# Shaping a Minibinder for Mlr9303

An aspartate sits on a loop of the bacterial protein Mlr9303, placing a negative charge beside a patch of hydrophobic side chains. A 64-residue minibinder is modelled against this site.

Target sequence: MTARGYVGSDFDLHQLVNHESREETATALERLLVSDRLAGRMGDRIVAGNARFRGRAGEQVRRDYIEFVLKETDLRIHACDYGWCVFQSETSRCGGEVAPSEAGRSPSVCLECANMVIEARHAPYWRDRRARNEALMPGANRMTAAVLIEAIDQCEYVLNRIGGDDEHI

Starting binder: QSPKEFFRELALFFFGDDDSKVFKKFEKKLEEFYENGEISDEEYERLENKIRLFYRFHKELNAD

In silico complex, binder last:
Amino acid sequence: MTARGYVGSDFDLHQLVNHESREETATALERLLVSDRLAGRMGDRIVAGNARFRGRAGEQVRRDYIEFVLKETDLRIHACDYGWCVFQSETSRCGGEVAPSEAGRSPSVCLECANMVIEARHAPYWRDRRARNEALMPGANRMTAAVLIEAIDQCEYVLNRIGGDDEHI
Amino acid sequence: QSPKEFFRELALFFFGDDDSKVFKKFEKKLEEFYENGEISDEEYERLENKIRLFYRFHKELNAD
Repeated sequence: MTARGYVGSDFDLHQLVNHESREETATALERLLVSDRLAGRMGDRIVAGNARFRGRAGEQVRRDYIEFVLKETDLRIHACDYGWCVFQSETSRCGGEVAPSEAGRSPSVCLECANMVIEARHAPYWRDRRARNEALMPGANRMTAAVLIEAIDQCEYVLNRIGGDDEHI
Repeated sequence: QSPKEFFRELALFFFGDDDSKVFKKFEKKLEEFYENGEISDEEYERLENKIRLFYRFHKELNAD
């Protein structure tokens, strides 16, 4: 779209972005709903119930169901480097009201949040976070080391769940 | 709470382990909105039909 004027251009772009965002959201949700390898509390919830989405009946109808959900609800997912937020203000830990609060969110906050799901594409972030904390361990005092160990343990937990340590495929 | 928010909660409930009893819970909430005068007869019928569509998808997902 070529931007022109002001109000008309912004409105047209908004409508176009909403349509493409819905298609991208549906594709991401379909991938998440059939995955065995997710982390985060929403991720754990999806894995616990995903057999029905992967079955013969689920394969036939899951895309239609997802598109129905996205059409008929305000359900959205919000990307960041370390996961997807399936946002609900009622369970949000970051203080967001209509979307995640960028000021209030962090990997540690989101890992404890009911809304977070993490998949294999997020492994580079978690490997890097682990490596950065491991590099600070030499020379850390006792209190700092405890914080670093907790962060490393979080990264190990996530990477084990999403399969992010061993196979690069 | 808007109808889209109401159904988002229903949809998210069914991302995980599913309990068909939850449909009765959501139907009861919708009836309360109607009895409290928060939605019209036409809105009530339309939203009830939408709950039935969610229920039908749910049954189809569990058909095997």

The binder's first helix meets that aspartate, target D74, while its third helix lies against target Y65 and F68. All structures here are predicted, and each effect comes from comparing computed interfaces rather than from measurement. Every mutant is judged against the parent sequence, the best design up to that point.

## 1. Position 8

Changing R to L at position 8 makes predicted binding far weaker. This first-helix arginine forms salt bridges with target D74 and E90. Leucine cannot pair with either charge, and the mutant has no reliable docked arrangement.

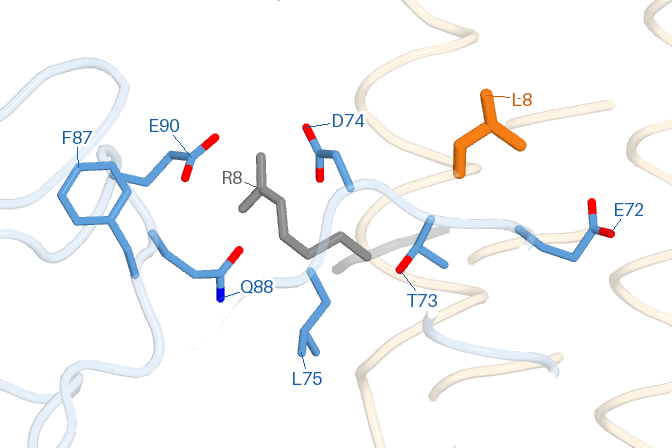
R to L at position 8, overlaid on the parent's pose near target D74, L75 and E90, with the old side chain gray, the new orange and target residues blue. These views use one predicted model apiece and draw its polar contacts as dashes; some don't hold up in repeat predictions, and the text doesn't count them.

## 2. Positions 15 and 17

With F to M at position 15 and D to P at position 17, computed binding goes up. Methionine keeps only target L33 among phenylalanine's hydrophobic partners. In the following loop, proline rests against target A48, where aspartate only grazed G49 and R52. Proline may stiffen the loop, but neither mutation is tested alone. Both enter the parent sequence.

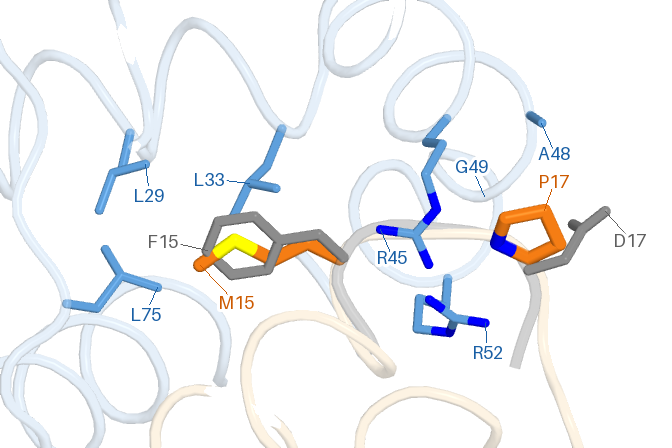
F to M at position 15 and D to P at position 17, with target L33, A48 and R52.

## 3. Positions 5 and 7

Combining E to Q at position 5 with F to Y at position 7 has a negative predicted effect. Glutamine adds a hydrogen bond to target E90, and tyrosine touches target T73 as phenylalanine does. These contacts do not explain the decline.

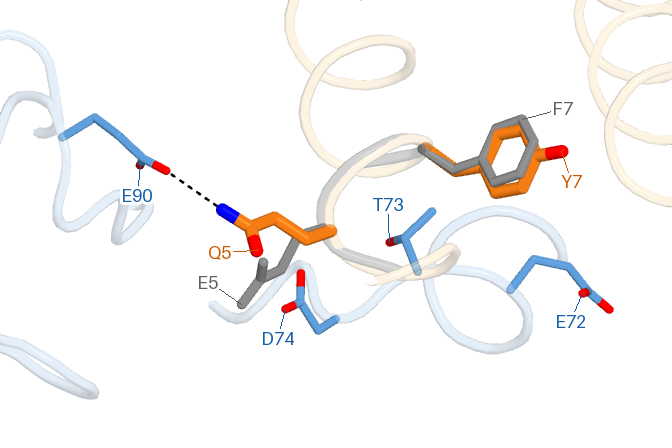
E to Q at position 5 and F to Y at position 7, near target T73, D74 and E90.

## 4. Positions 4, 12, 18 and 58

This mutant carries K to V at position 4, L to I at position 12, D to V at position 18 and H to W at position 58. Predicted binding is stronger.

Isoleucine retains target L75 and Q88 and adds M42 and V86, suggesting a snugger hydrophobic fit. Tryptophan reaches target R52, whereas histidine had no consistent partner, and both valines keep their predecessors' contacts. Credit cannot be divided, and all four mutations are carried forward.

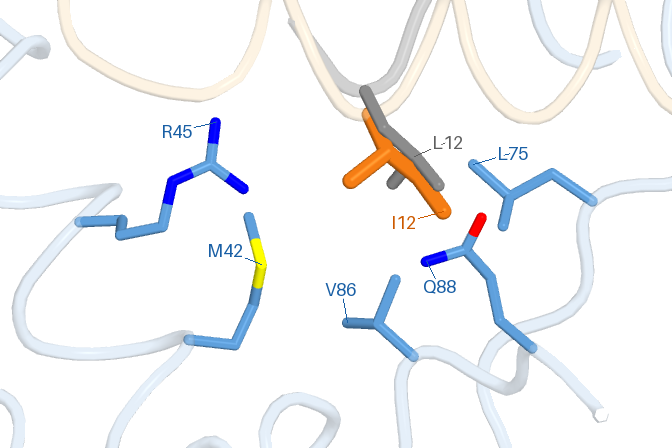
L to I at position 12, among target M42, L75, V86 and Q88.

## 5. Position 8

Computed binding drops sharply with R to F at position 8. An aromatic ring cannot replace the salt bridge to target D74, and the binder's placement becomes uncertain. Bulk apparently does not substitute for charge.

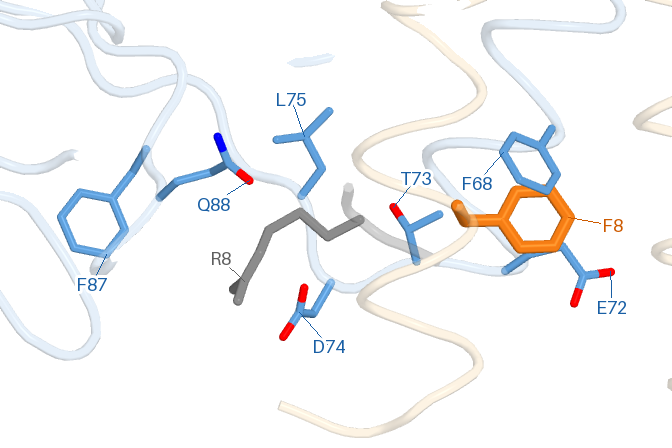
R to F at position 8, overlaid on the parent's pose beside target D74 and L75.

## 6. Position 16

Mutating G to Y at position 16 leaves predicted binding much weaker. Tyrosine keeps the backbone hydrogen bond to target R52 and touches R45, but binder M15 loses target M42 and V86. The loop probably needs glycine's small size or backbone freedom to seat its neighbours.

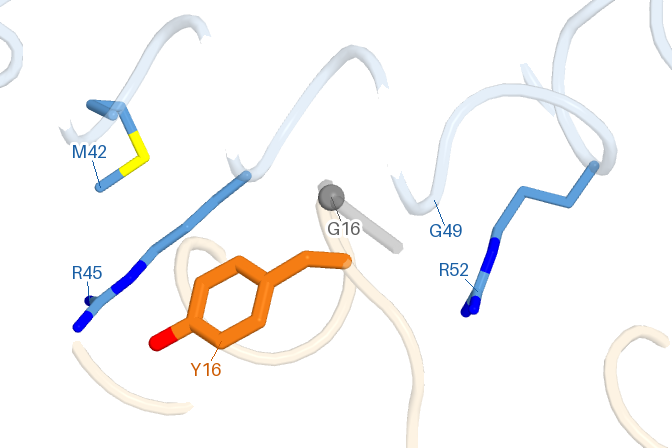
G to Y at position 16, near target M42, R45 and R52.

## 7. Position 57

The predicted effect of F to Y at position 57 is positive. This third-helix ring moves from target R52, A57, G58 and V61 to D64, Y65 and F68. A hydroxyl-bearing ring plausibly suits that mix of polar and aromatic groups, although phenylalanine reaches the same patch in the starting design. Tyrosine joins the parent sequence.

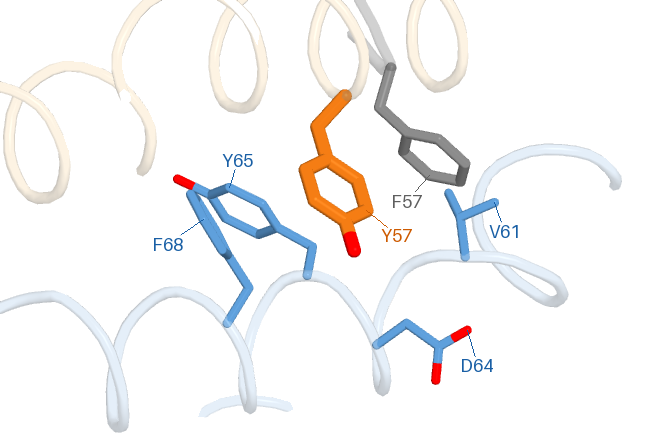
F to Y at position 57, with the old binder overlaid on the new pose by target D64, Y65 and F68.

## 8. Positions 9 and 17

Together, E to M at position 9 and P to L at position 17 send computed binding far down. The parent's glutamate only brushes target Q88, while its proline sits against target A48 and G49. The mutant cannot be placed reliably. Lost loop rigidity is a possible cause, though methionine may contribute.

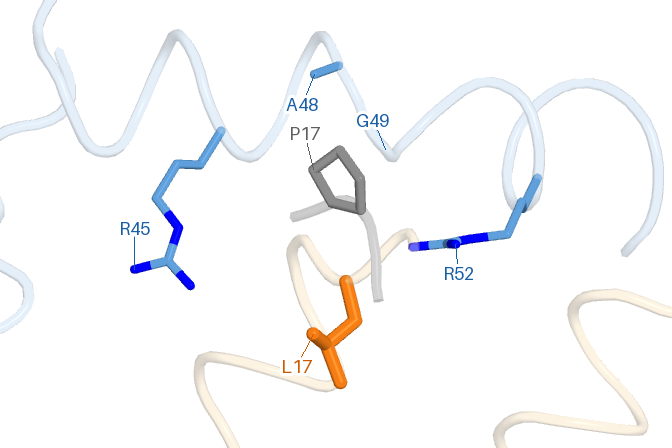
P to L at position 17, beside target A48 and G49.

## 9. Position 5

Predicted binding is weaker after E to R at position 5. Glutamate has no regular target partner, and arginine gains a salt bridge to target E90. That attractive-looking contact leaves the loss unexplained.

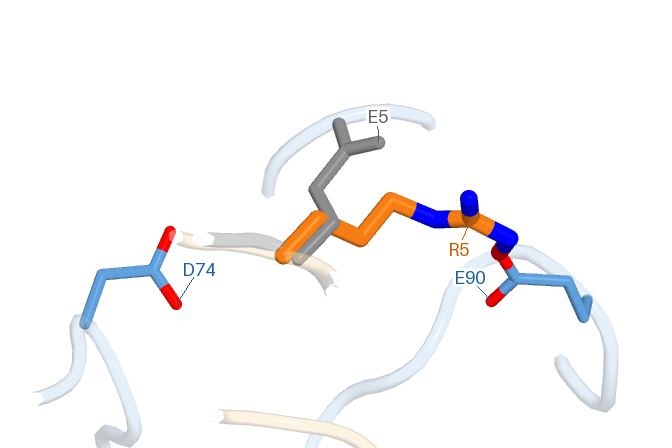
E to R at position 5, with target D74 and E90.

## 10. Position 7

Changing F to L at position 7 leaves computed binding about level. Both side chains lean on target T73, so this contact seems not to require a ring. The parent sequence keeps phenylalanine.

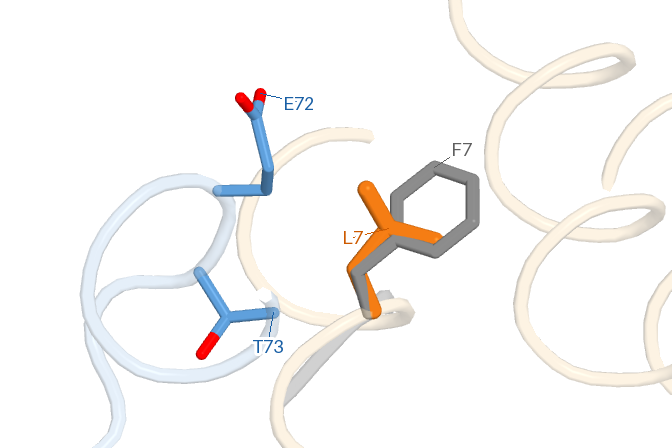
F to L at position 7, beside target E72 and T73.

## 11. Position 61

The mutation L to I at position 61 has a roughly neutral predicted effect. Contacts shift from target R52, F53 and V61 to A51 and R52, suggesting that this end of the third helix tolerates either shape. Leucine stays.

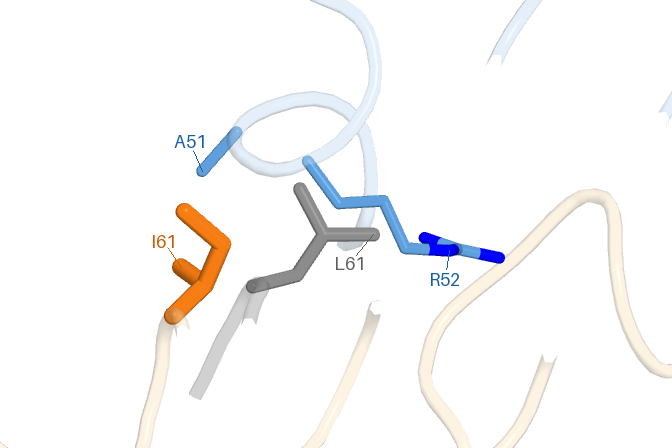
L to I at position 61, with the old binder overlaid on the new pose near target A51 and R52.

## 12. Positions 57 and 60

With Y to F at position 57 and E to A at position 60, computed binding goes down. The ring trades target D64, Y65 and F68 for V61, and alanine loses glutamate's faint contacts. This agrees with the earlier preference for tyrosine, though alanine could share responsibility.

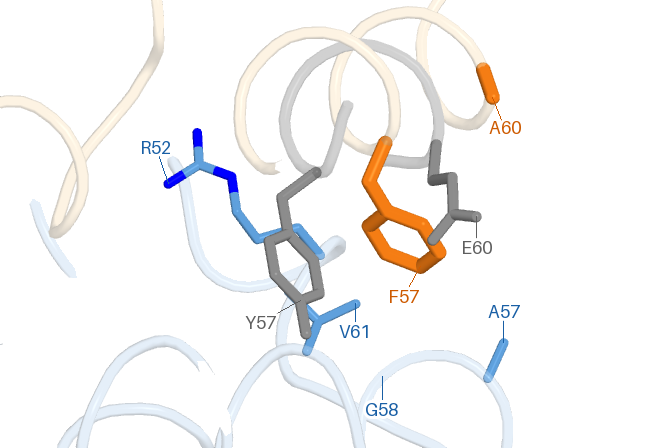
Y to F at position 57 and E to A at position 60, with the old binder overlaid on the new pose near target A57 and V61.

## 13. Position 48

Predicted binding is essentially unchanged by E to K at position 48. Neither residue consistently touches the target, which probably explains why reversing the charge matters little. Glutamate is retained.

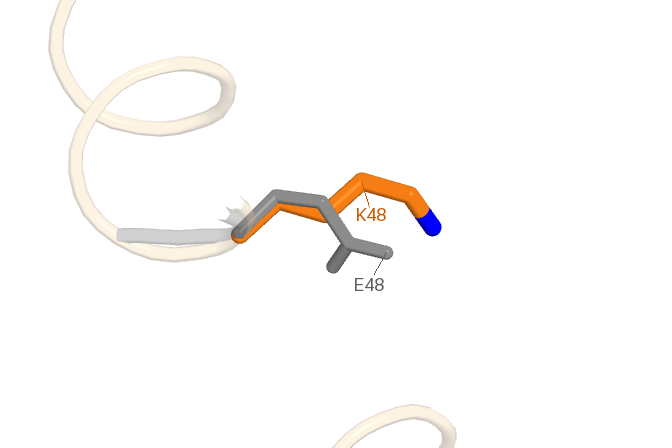
E to K at position 48, with no target residue close enough to draw.

## 14. Positions 9, 14, 57 and 60

Here E to Q at position 9 accompanies F to S at position 14, Y to R at position 57 and E to A at position 60. The predicted effect is strongly negative.

Serine preserves the backbone hydrogen bond to target R52 but loses F53, and arginine leaves the target's Y65 and F68. Removing two rings may outweigh glutamine's new hydrogen bond to target E90, although the individual costs are unknown.

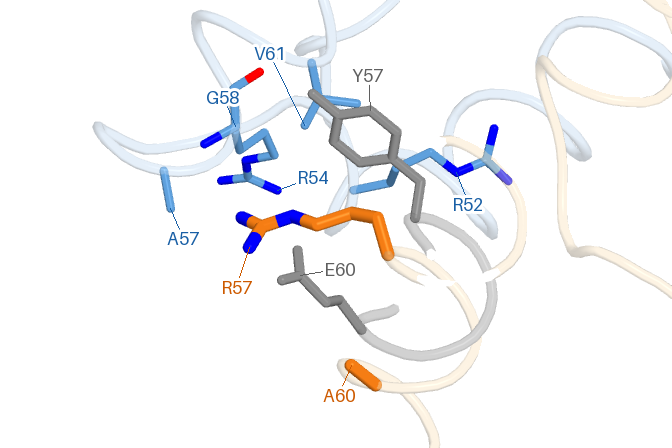
Y to R at position 57 and E to A at position 60, with the old binder overlaid on the new pose near target R52, A57 and V61.

## 15. Positions 54 and 61

Pairing F to N at position 54 with L to P at position 61 greatly weakens predicted binding. Phenylalanine spans target Y65, F68, V69 and T73, whereas asparagine merely skims Y65. Proline loses leucine's contacts and may distort the helix. The binder shifts, and its V4 and R8 lose their packing against target D74.

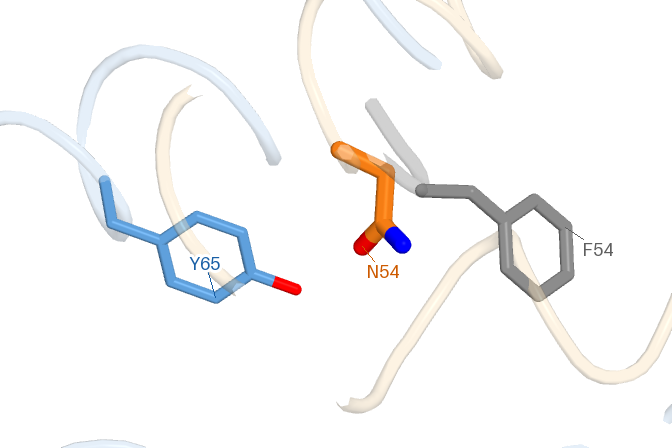
F to N at position 54, with the old binder overlaid on the new pose beside target Y65.

## 16. Positions 8, 11, 13 and 16

This mutant combines R to Y at position 8, A to V at position 11, F to E at position 13 and G to Y at position 16. Computed binding falls steeply, and no dependable complex emerges. In the parent, these positions engage target D74, V69, R45 and R52, respectively. Replacing binder R8 or G16 is already costly alone, so the other two mutations cannot be judged.

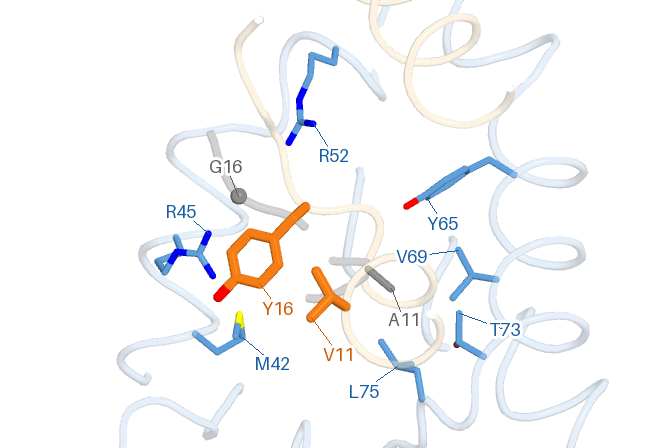
G to Y at position 16 and A to V at position 11, overlaid on the parent's pose near target R45, R52 and V69.

## 17. Positions 8, 12, 54 and 57

With R to E at position 8, I to M at position 12, F to V at position 54 and Y to R at position 57, predicted binding is far weaker. The docking is uncertain. Glutamate may repel target D74, and two rings that cover target Y65 and F68 disappear, but no single cause is isolated.

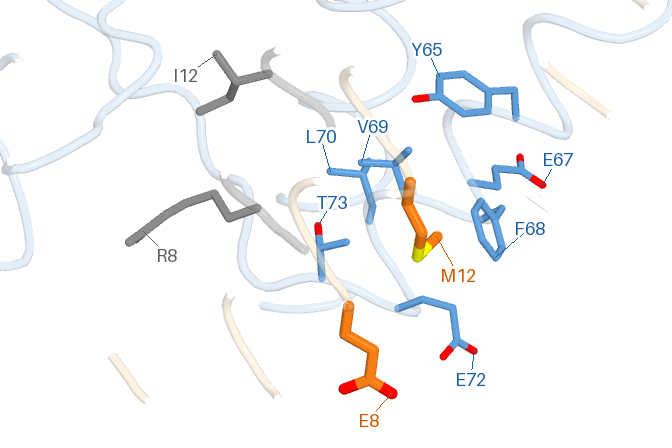
I to M at position 12 and R to E at position 8, overlaid on the parent's pose with target Y65, F68, V69 and T73.

## What the target asks of a binder

The best design combines mutants 2, 4 and 7. Its interface is confidently modelled, and its predicted binding is far stronger than the starting binder's.

Final binder: QSPVEFFRELAIFFMGPVDSKVFKKFEKKLEEFYENGEISDEEYERLENKIRLFYRYWKELNAD

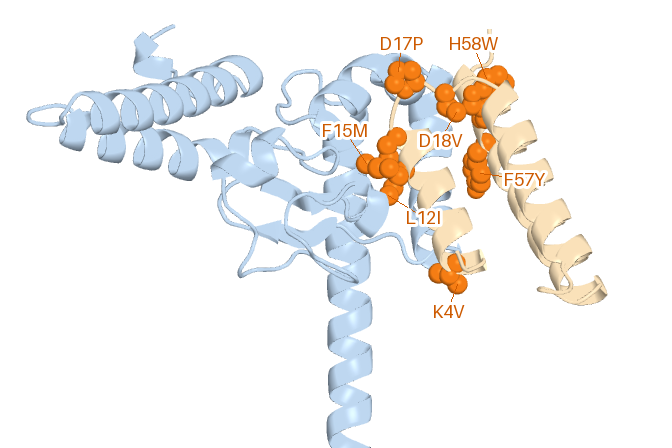
The final complex, with the target pale blue, the binder pale orange and side chains that differ from the start as orange spheres.

On the binder's first helix, the predictions favor arginine at position 8, paired with target D74. Hydrophobic I12 and M15 of the binder fill the patch around target M42 and V86, followed by a small glycine at position 16 and proline at 17. Support for I12, M15 and P17 comes only from combined mutations.

On the third helix, the predictions favor phenylalanine at position 54 and tyrosine at 57 against target Y65 and F68, with leucine or isoleucine at 61. They argue against removing the positive charge at position 8, crowding position 16, or stripping the rings from positions 14, 54 and 57, though those rings are removed only alongside other changes. Added polar contacts with target E90 bring no predicted gain in any mutant that makes them.